Q: The target is a CdiI immunity protein domain-containing protein from Rhodobacterales: MVSLDSWKRTMFLLCGPETYDPDALKAGLEIDPDDSRRFRERFEAVLRYRPLTADEYEKDIGFHFDNDEEMYGYLRAMFDFLFQRGPFPE

The starting binder is a nanobody: EVQLVESGGGLVQPGRSLTLSCAASGFTISSRAMGWYRQAPGKQRELVAAILGGMYAAADSVKGRFTISRDNAKNSIYLQMNSLRPEDTALYYCAAKQRNRISEKYWGQGTQVTVSS

Folding the sequences together gives this model.
């Protein structure tokens, strides 16, 4: 799986406030199955072990959440959009 | 026939407040990533603030001074700008992410904010 720092950089570049573009991330992941699998594995670990606080997420990716629960709810919705045919996250 | 129309810009003295409005037509904003951008003469356009559902972001240069908000009933977003400084002088644009279109946004034409003595 990719590193947590690599995962955060990807989220910053494609799902951050400046260029919020989950469609671009999904399309990129559909092109390369090995990249998709490595990214998915890190994302699953983030959701399972919850290594980030809302403050860290805001610092590193840019979006503010009122608490960790709201952040992980959003991250679950993003995972479902990218990998489980869920609706566009928000 | 999607449109974003900004309003509320003007000339104000340093330290004063303005509220910008962006009215959307041709789509419903309630589930869209939307934001305010600004461009000063000779500079690149930069993100000022973004809103998506219950989450938001603000550029470091405006944190604590500017607040983005959304009113779904009026299909509009707002930028409350407090404690304005001359360096906030710029053309302010509203933008909305197009769904299912990689790297595409709808843009307004902008509203001018000038902060000067």
């Amino acid at each position: 799986m990719v590193s947590l720092d690599s995962w955060k950089r990807t989220m910053f570049l494609l799902c951050g406030p400046e260029t919020y573009d989950p469609d671009a991330l999904k399309a990129g992941l559909e092109i390369d199955p090995d990249d998709s699998r490595r990214f998915r594995e890190r994302f699953e670990a983030v959701l399972r072990y919850r290594p980030l606080t809302a403050d860290e997420y805001e610092k590193d990716i840019g979006f503010h959440f009122d608490n960790d629960e709201e952040m992980y709810g959003y991250l679950r919705a993003m995972f479902d959009f990218l990998f489980q045919r869920g609706p566009f996250p928000e | 026939e999607v449109q974003l129309v900004e309003s509320g810009g003007g000339l104000v003295q340093p330290g004063r407040s303005l509220t910008l409005s962006c009215a959307a037509s041709g789509f419903t904003i309630s589930s869209r990533a939307m934001g305010w951008y600004r461009q000063a003469p000779g500079k690149q356009r930069e993100l000022v603030a973004a809103i998506l559902g219950g989450m938001y972001a603000a550029a470091d240069s405006v944190k604590g001074r500017f607040t983005i908000s959304r009113d779904n009933a009026k299909n509009s977003i707002y930028l409350q700008m407090n404690s304005l400084r001359p360096e906030d002088t710029a053309l302010y644009y509203c933008a909305a992410k197009q769904r299912n279109r990689i790297s595409e946004k709808y843009w307004g034409q902008g509203t001018q904010v000038t902060v000067s003595s």

Where do they meet?

A: Nothing here is measured in a lab; structures and effects alike come from computed predictions. Numbering runs sequentially along each chain, without an antibody scheme.

The site is mostly loops, with some helix. The binder's CDR2 loop lies against target P17, Y20, F63, H64, F65, Y74 and E90, a surface rich in rings. Its CDR3 loop meets the target's acidic D21 and D23, along with A24 and F88. Binder A33 in CDR1 touches target Y20, and the framework reaches target P17, E18 and E58.

Q: Binder S103 hydrogen-bonds to target D21 through both backbone and side chain. How does S103->G affect recognition?

A: Predicted recognition improves, and this becomes the incumbent, the best design so far and the basis for the next step. Glycine keeps the backbone bond, while binder K97 gains contact with target F88. The hydroxyl seems dispensable, and removing it may let the loop settle more comfortably.

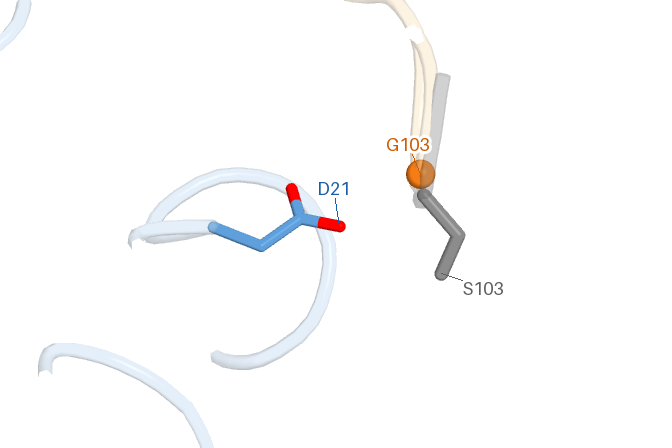
S103->G beside target D21, with the old side chain in gray, the new residue in orange and the target in blue. Here and below, any dashes link polar atoms that lie close in one sampled model; the discussion ignores those that don't recur across predictions.

Q: Binder Y56 rests against target H64, with backbone and side-chain hydrogen bonds to it. In what direction, if any, would Y56->G move binding?

A: Sharply downward, the prediction says. No reliable bound arrangement emerges, so new contacts cannot be described. Losing the ring and loosening a backbone that pairs with the target could both contribute.

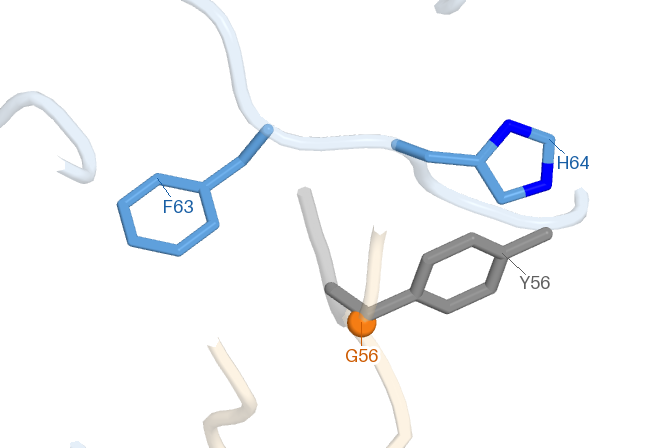
Y56->G, laid onto the earlier design's pose, near target F63 and H64.

Q: Binder M55 nestles among target F63, F65 and Y74. M55->W: keep or toss?

A: Toss; predicted binding worsens. Tryptophan touches target F65 and E70 but gives up F63 and Y74, although binder L52 picks up the latter. Flexible methionine probably fits between these aromatics better than a broad, rigid ring does.

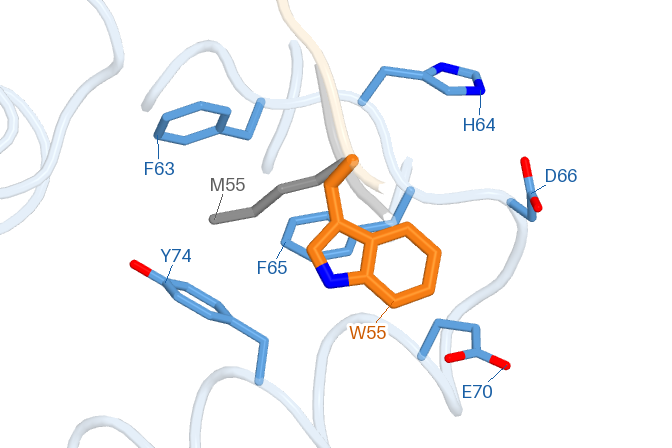
M55->W among target F63, F65, E70 and Y74.

Q: Binder G103 holds target D21 by a backbone hydrogen bond. What does G103->L do to recognition?

A: Recognition suffers in the model. That bond survives, but binder K97 loses its salt bridge to target D23 and its contact with target F88. Binder I102 also leaves D23, which now pairs with binder R99. Bulk here seems to disturb the neighbours, consistent with glycine also outdoing serine.

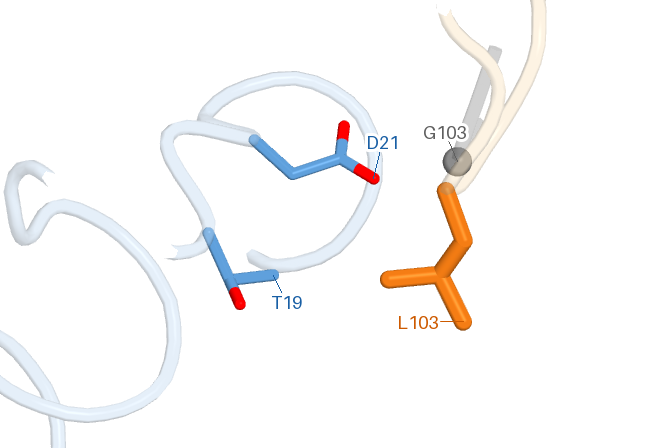
G103->L near target T19 and D21.

Q: Binder A50 touches target P17. Which way would A50->F move binding?

A: Predicted binding stays put, so alanine remains. Phenylalanine trades target P17 for Y20 and F63. Binder M55 gains target Y20, while binder Y37 loses its hydrogen bond to the backbone of target E18. The gains and losses may cancel.

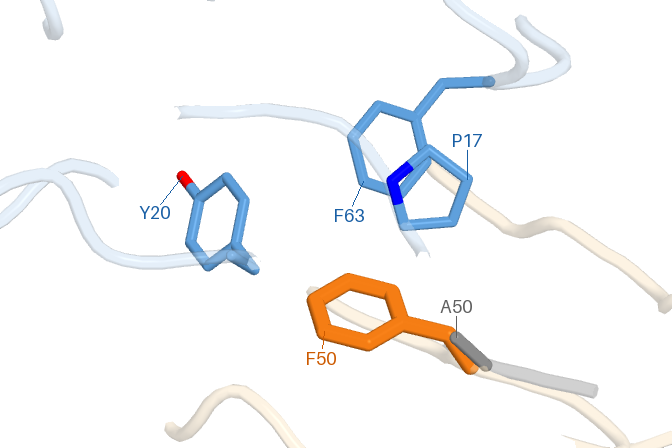
A50->F with target P17, Y20 and F63.

Q: Binder L52 lies against target Y20 and E90. L52->T: keep or toss, binding-wise?

A: Either; predicted binding is about the same, and the incumbent stands. Threonine keeps target Y20 and exchanges E90 for F63, while binder M55 also reaches Y20. A smaller, more polar side chain is apparently tolerated.

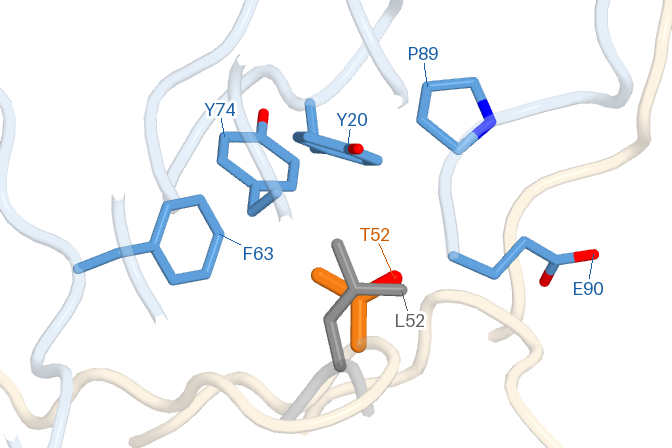
L52->T amid target Y20, F63 and E90.

Q: Would L52->R, replacing that same leucine beside target Y20 and E90, change recognition?

A: Modelled recognition looks essentially the same, so leucine stays. Arginine keeps both contacts, adds target Y74 and hydrogen-bonds to the backbone of target P89 and E90. Binder M55 again reaches target Y20. The cost of ordering a long, charged side chain and stripping away its water may offset the new bonds.

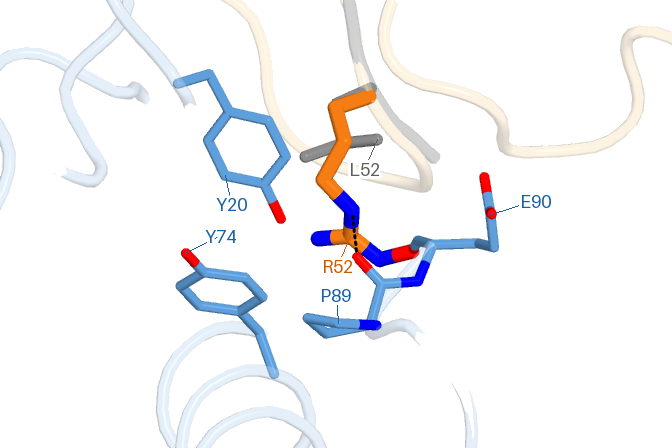
L52->R with target Y20, Y74, P89 and E90.

Q: Back to binder Y56, which grips target H64 with both side chain and backbone. Where would Y56->L move binding?

A: Downward, by prediction. Leucine preserves the backbone pairing but loses the packing and the side-chain hydrogen bond. Hydrophobic bulk alone seems a poor substitute for tyrosine's flat ring and hydroxyl.

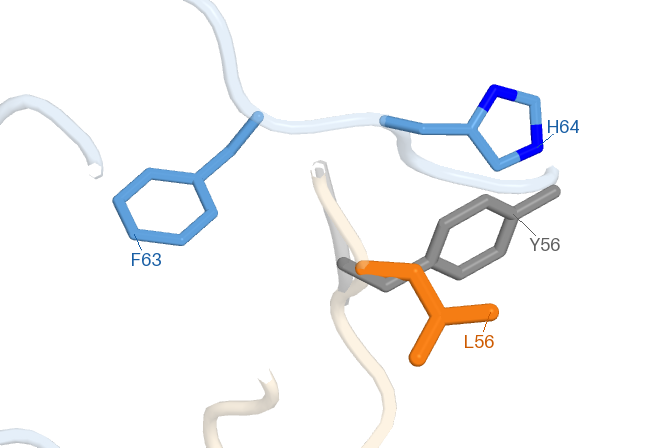
Y56->L beside target F63 and H64.

Q: L52->I changes only the branching of the binder side chain touching target Y20 and E90. Keep or toss?

A: Either; expected binding hardly differs, and the replacement is not carried forward. Isoleucine retains both partners and adds target F63. Binder M55 gains target Y20, while binder K97 loses target F88. This position appears to accommodate several shapes.

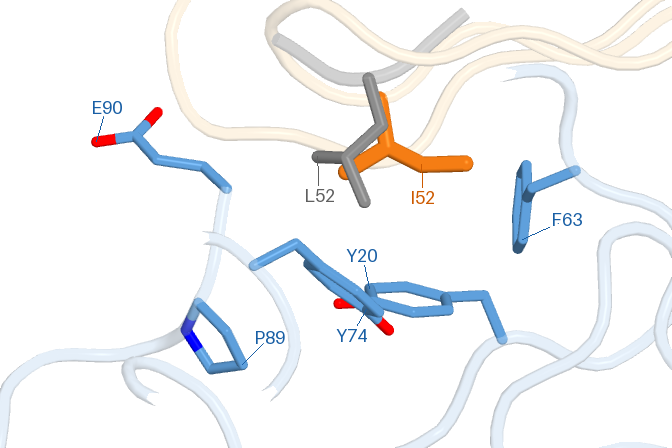
L52->I among target Y20, F63 and E90.

Q: Binder N100 makes a backbone hydrogen bond to target D23. Could you explain the effect of N100->H on recognition?

A: Predicted recognition is essentially unchanged, so asparagine stays. Histidine maintains the bond and touches target F88, and binder R99 reaches target E90. These additional contacts seem to contribute little.

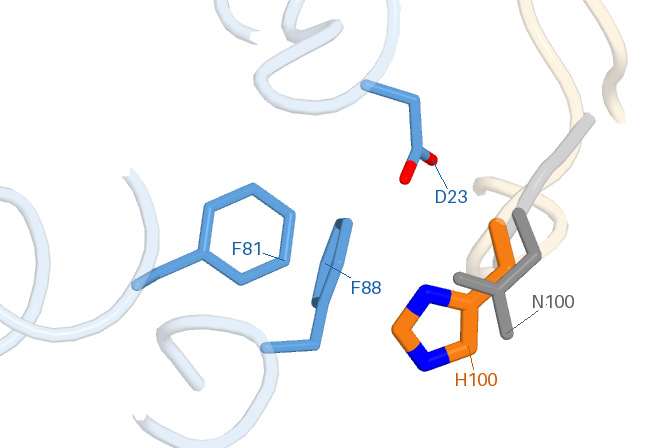
N100->H near target D23, F81 and F88.

Q: Binder I102 sits against target D23 and A24, in a helix. In what direction would I102->R move binding?

A: Steeply downward in the prediction, which cannot place the binder with confidence. A positive charge might look attractive near aspartates, but this spot may need compact, nonpolar packing. Without a dependable structure, that explanation is tentative.

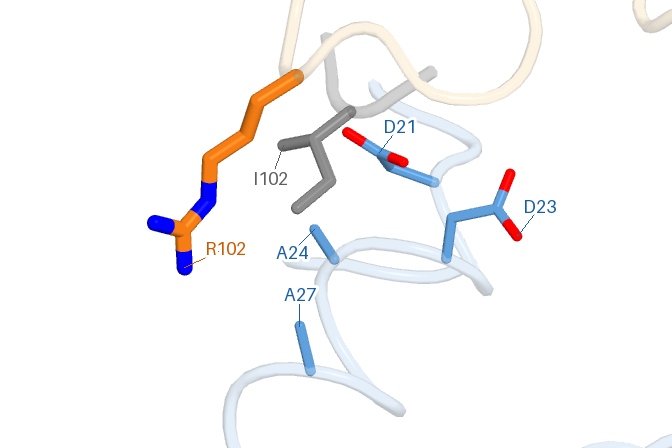
I102->R with target D21, D23, A24 and A27.

Q: N100->S shortens the binder residue whose backbone bonds to target D23. Keep or toss?

A: Toss; computed binding worsens. Serine makes no lasting contact with the target. Binder K97 loses target D23 and F88, while binder R99 forms a salt bridge to D23. The side chain may help shape the loop, even though the direct bond comes from the backbone.

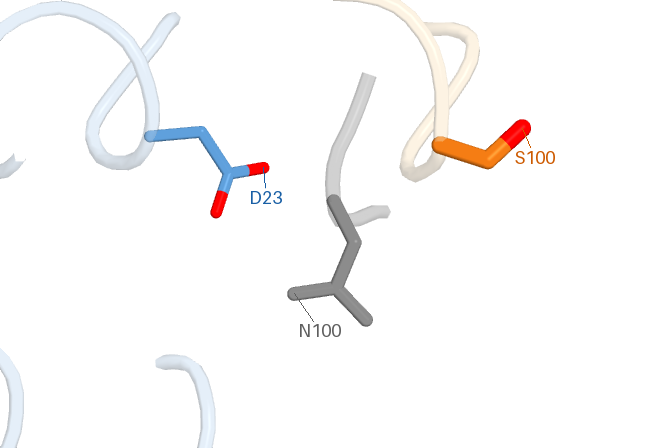
N100->S beside target D23.

Q: And N100->K, putting a positive charge where the binder's backbone meets target D23? How does recognition fare?

A: It is predicted to suffer. The backbone bond persists, but lysine forms no salt bridge. Instead binder R99 pairs with target D23, and binder K97 loses target F88. Both shifts also occur with serine and not with histidine, suggesting a less favorable loop arrangement.

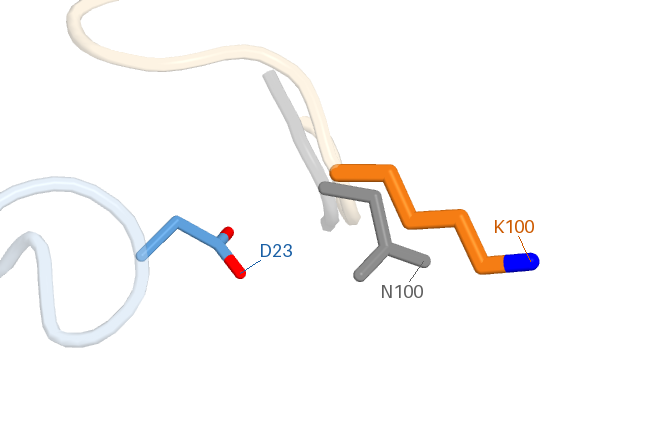
N100->K beside target D23.

Q: Binder A50 still touches target P17. Which way would A50->I move binding?

A: Strongly upward, as modelled, making this the incumbent, with G103 retained. Isoleucine keeps target P17 and adds F63. Binder M55 gains target Y20 and binder Y37 loses its bond to target E18, but both happen with phenylalanine too. The likelier advantage is that isoleucine spans the space between target P17 and F63, whereas alanine falls short and phenylalanine abandons the proline.

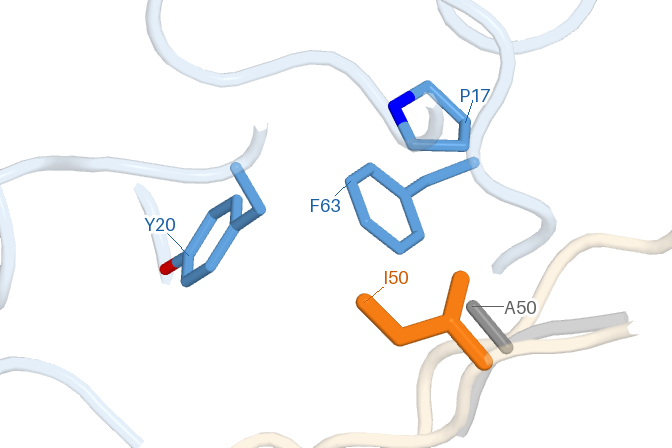
A50->I with target P17, Y20 and F63.

Q: In this incumbent, binder L52 still meets target Y20 and E90. L52->V: keep or toss?

A: Keep; predicted binding improves, and V52 joins I50 and G103 in the incumbent. Valine touches target Y20, F63 and E90. Isoleucine at position 52 reaches the same residues without benefit, so contacts alone do not explain the gain. Valine may fit well beside binder I50, but the other replacements here have A50 as their neighbour, so size and context cannot be separated.

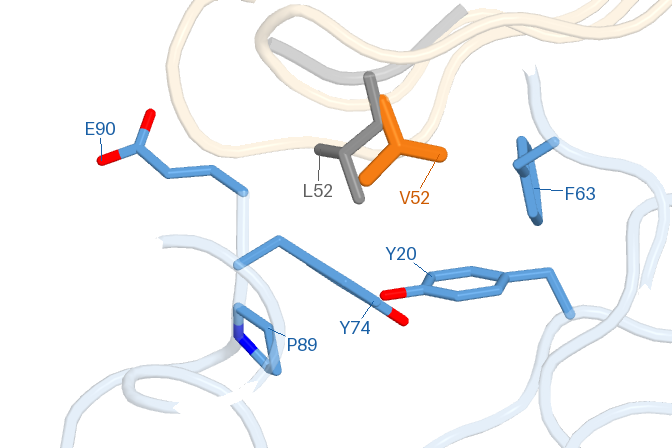
L52->V amid target Y20, F63 and E90.

Q: Binder Y56 retains its packing and hydrogen bonds with target H64. What would the polar replacement Y56->Q do to recognition?

A: Recognition is expected to suffer. Only the backbone pairing remains. Glutamine can form side-chain hydrogen bonds but makes none to the target here, which suggests that tyrosine's ring both packs and positions its hydroxyl.

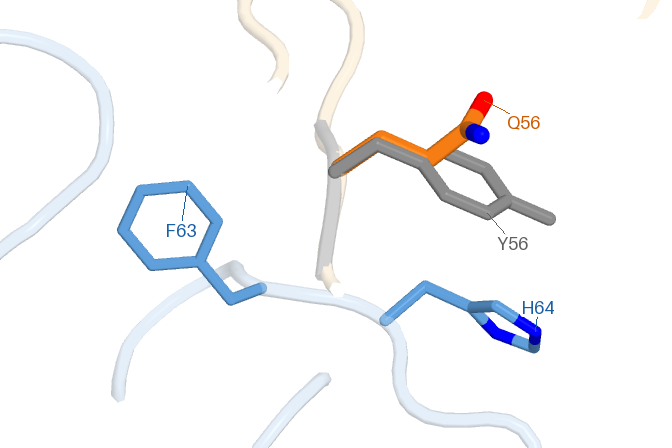
Y56->Q beside target F63 and H64.

Q: Binder K97 lies against target D21 and forms salt bridges with D21 and D23. In what direction would K97->G move binding?

A: Far downward, according to the prediction. Glycine has no stable hold on the target, and binder N100 loses its backbone bond to target D23. The lysine probably both complements the acidic pair and anchors the surrounding loop.

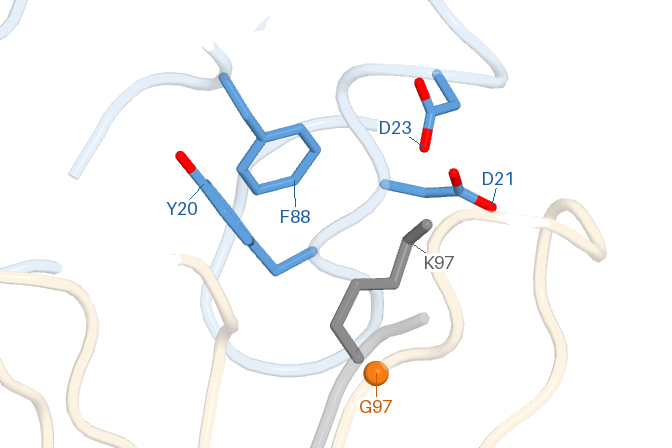
K97->G with target Y20, D21, D23 and F88.

Q: Which design comes out best overall?

A: The one carrying A50->I/L52->V/S103->G. It is predicted to bind far better than the start, with a confidently modelled interface.

Its sequence is: EVQLVESGGGLVQPGRSLTLSCAASGFTISSRAMGWYRQAPGKQRELVAIIVGGMYAAADSVKGRFTISRDNAKNSIYLQMNSLRPEDTALYYCAAKQRNRIGEKYWGQGTQVTVSS

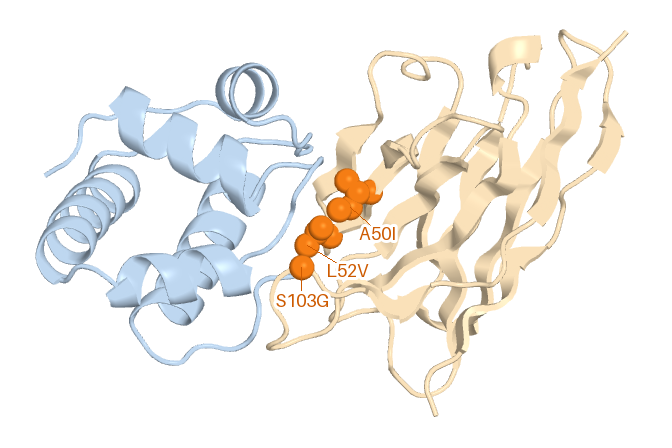
The whole final complex, with the target pale blue, the binder pale orange and the side chains that differ from the start as orange spheres.

Q: What does this target want from a binder?

A: In CDR2, the predictions favor moderately sized nonpolar side chains against the target's rings: binder I50 across target P17 and F63, and flexible binder M55 among target Y20, F63, F65 and Y74. Binder position 52 is tolerant, with valine preferred over leucine alongside I50. Binder position 56 favors tyrosine, for its packing and hydrogen bonding with target H64.

In CDR3, they favor binder K97 pairing with target D21 and D23, and binder I102 against target D23 and A24. Asparagine or histidine at binder position 100 and glycine at 103 suit the backbone bonds to those aspartates.

They argue against stripping the binder's side chain at 56 or 97, or placing leucine or glutamine at 56, tryptophan at 55, serine at 100 or leucine at 103. Extra positive charge at 100 or 102 also fares poorly: even beside an acidic patch, a charged side chain appears useful only where its shape fits and it can reach a partner.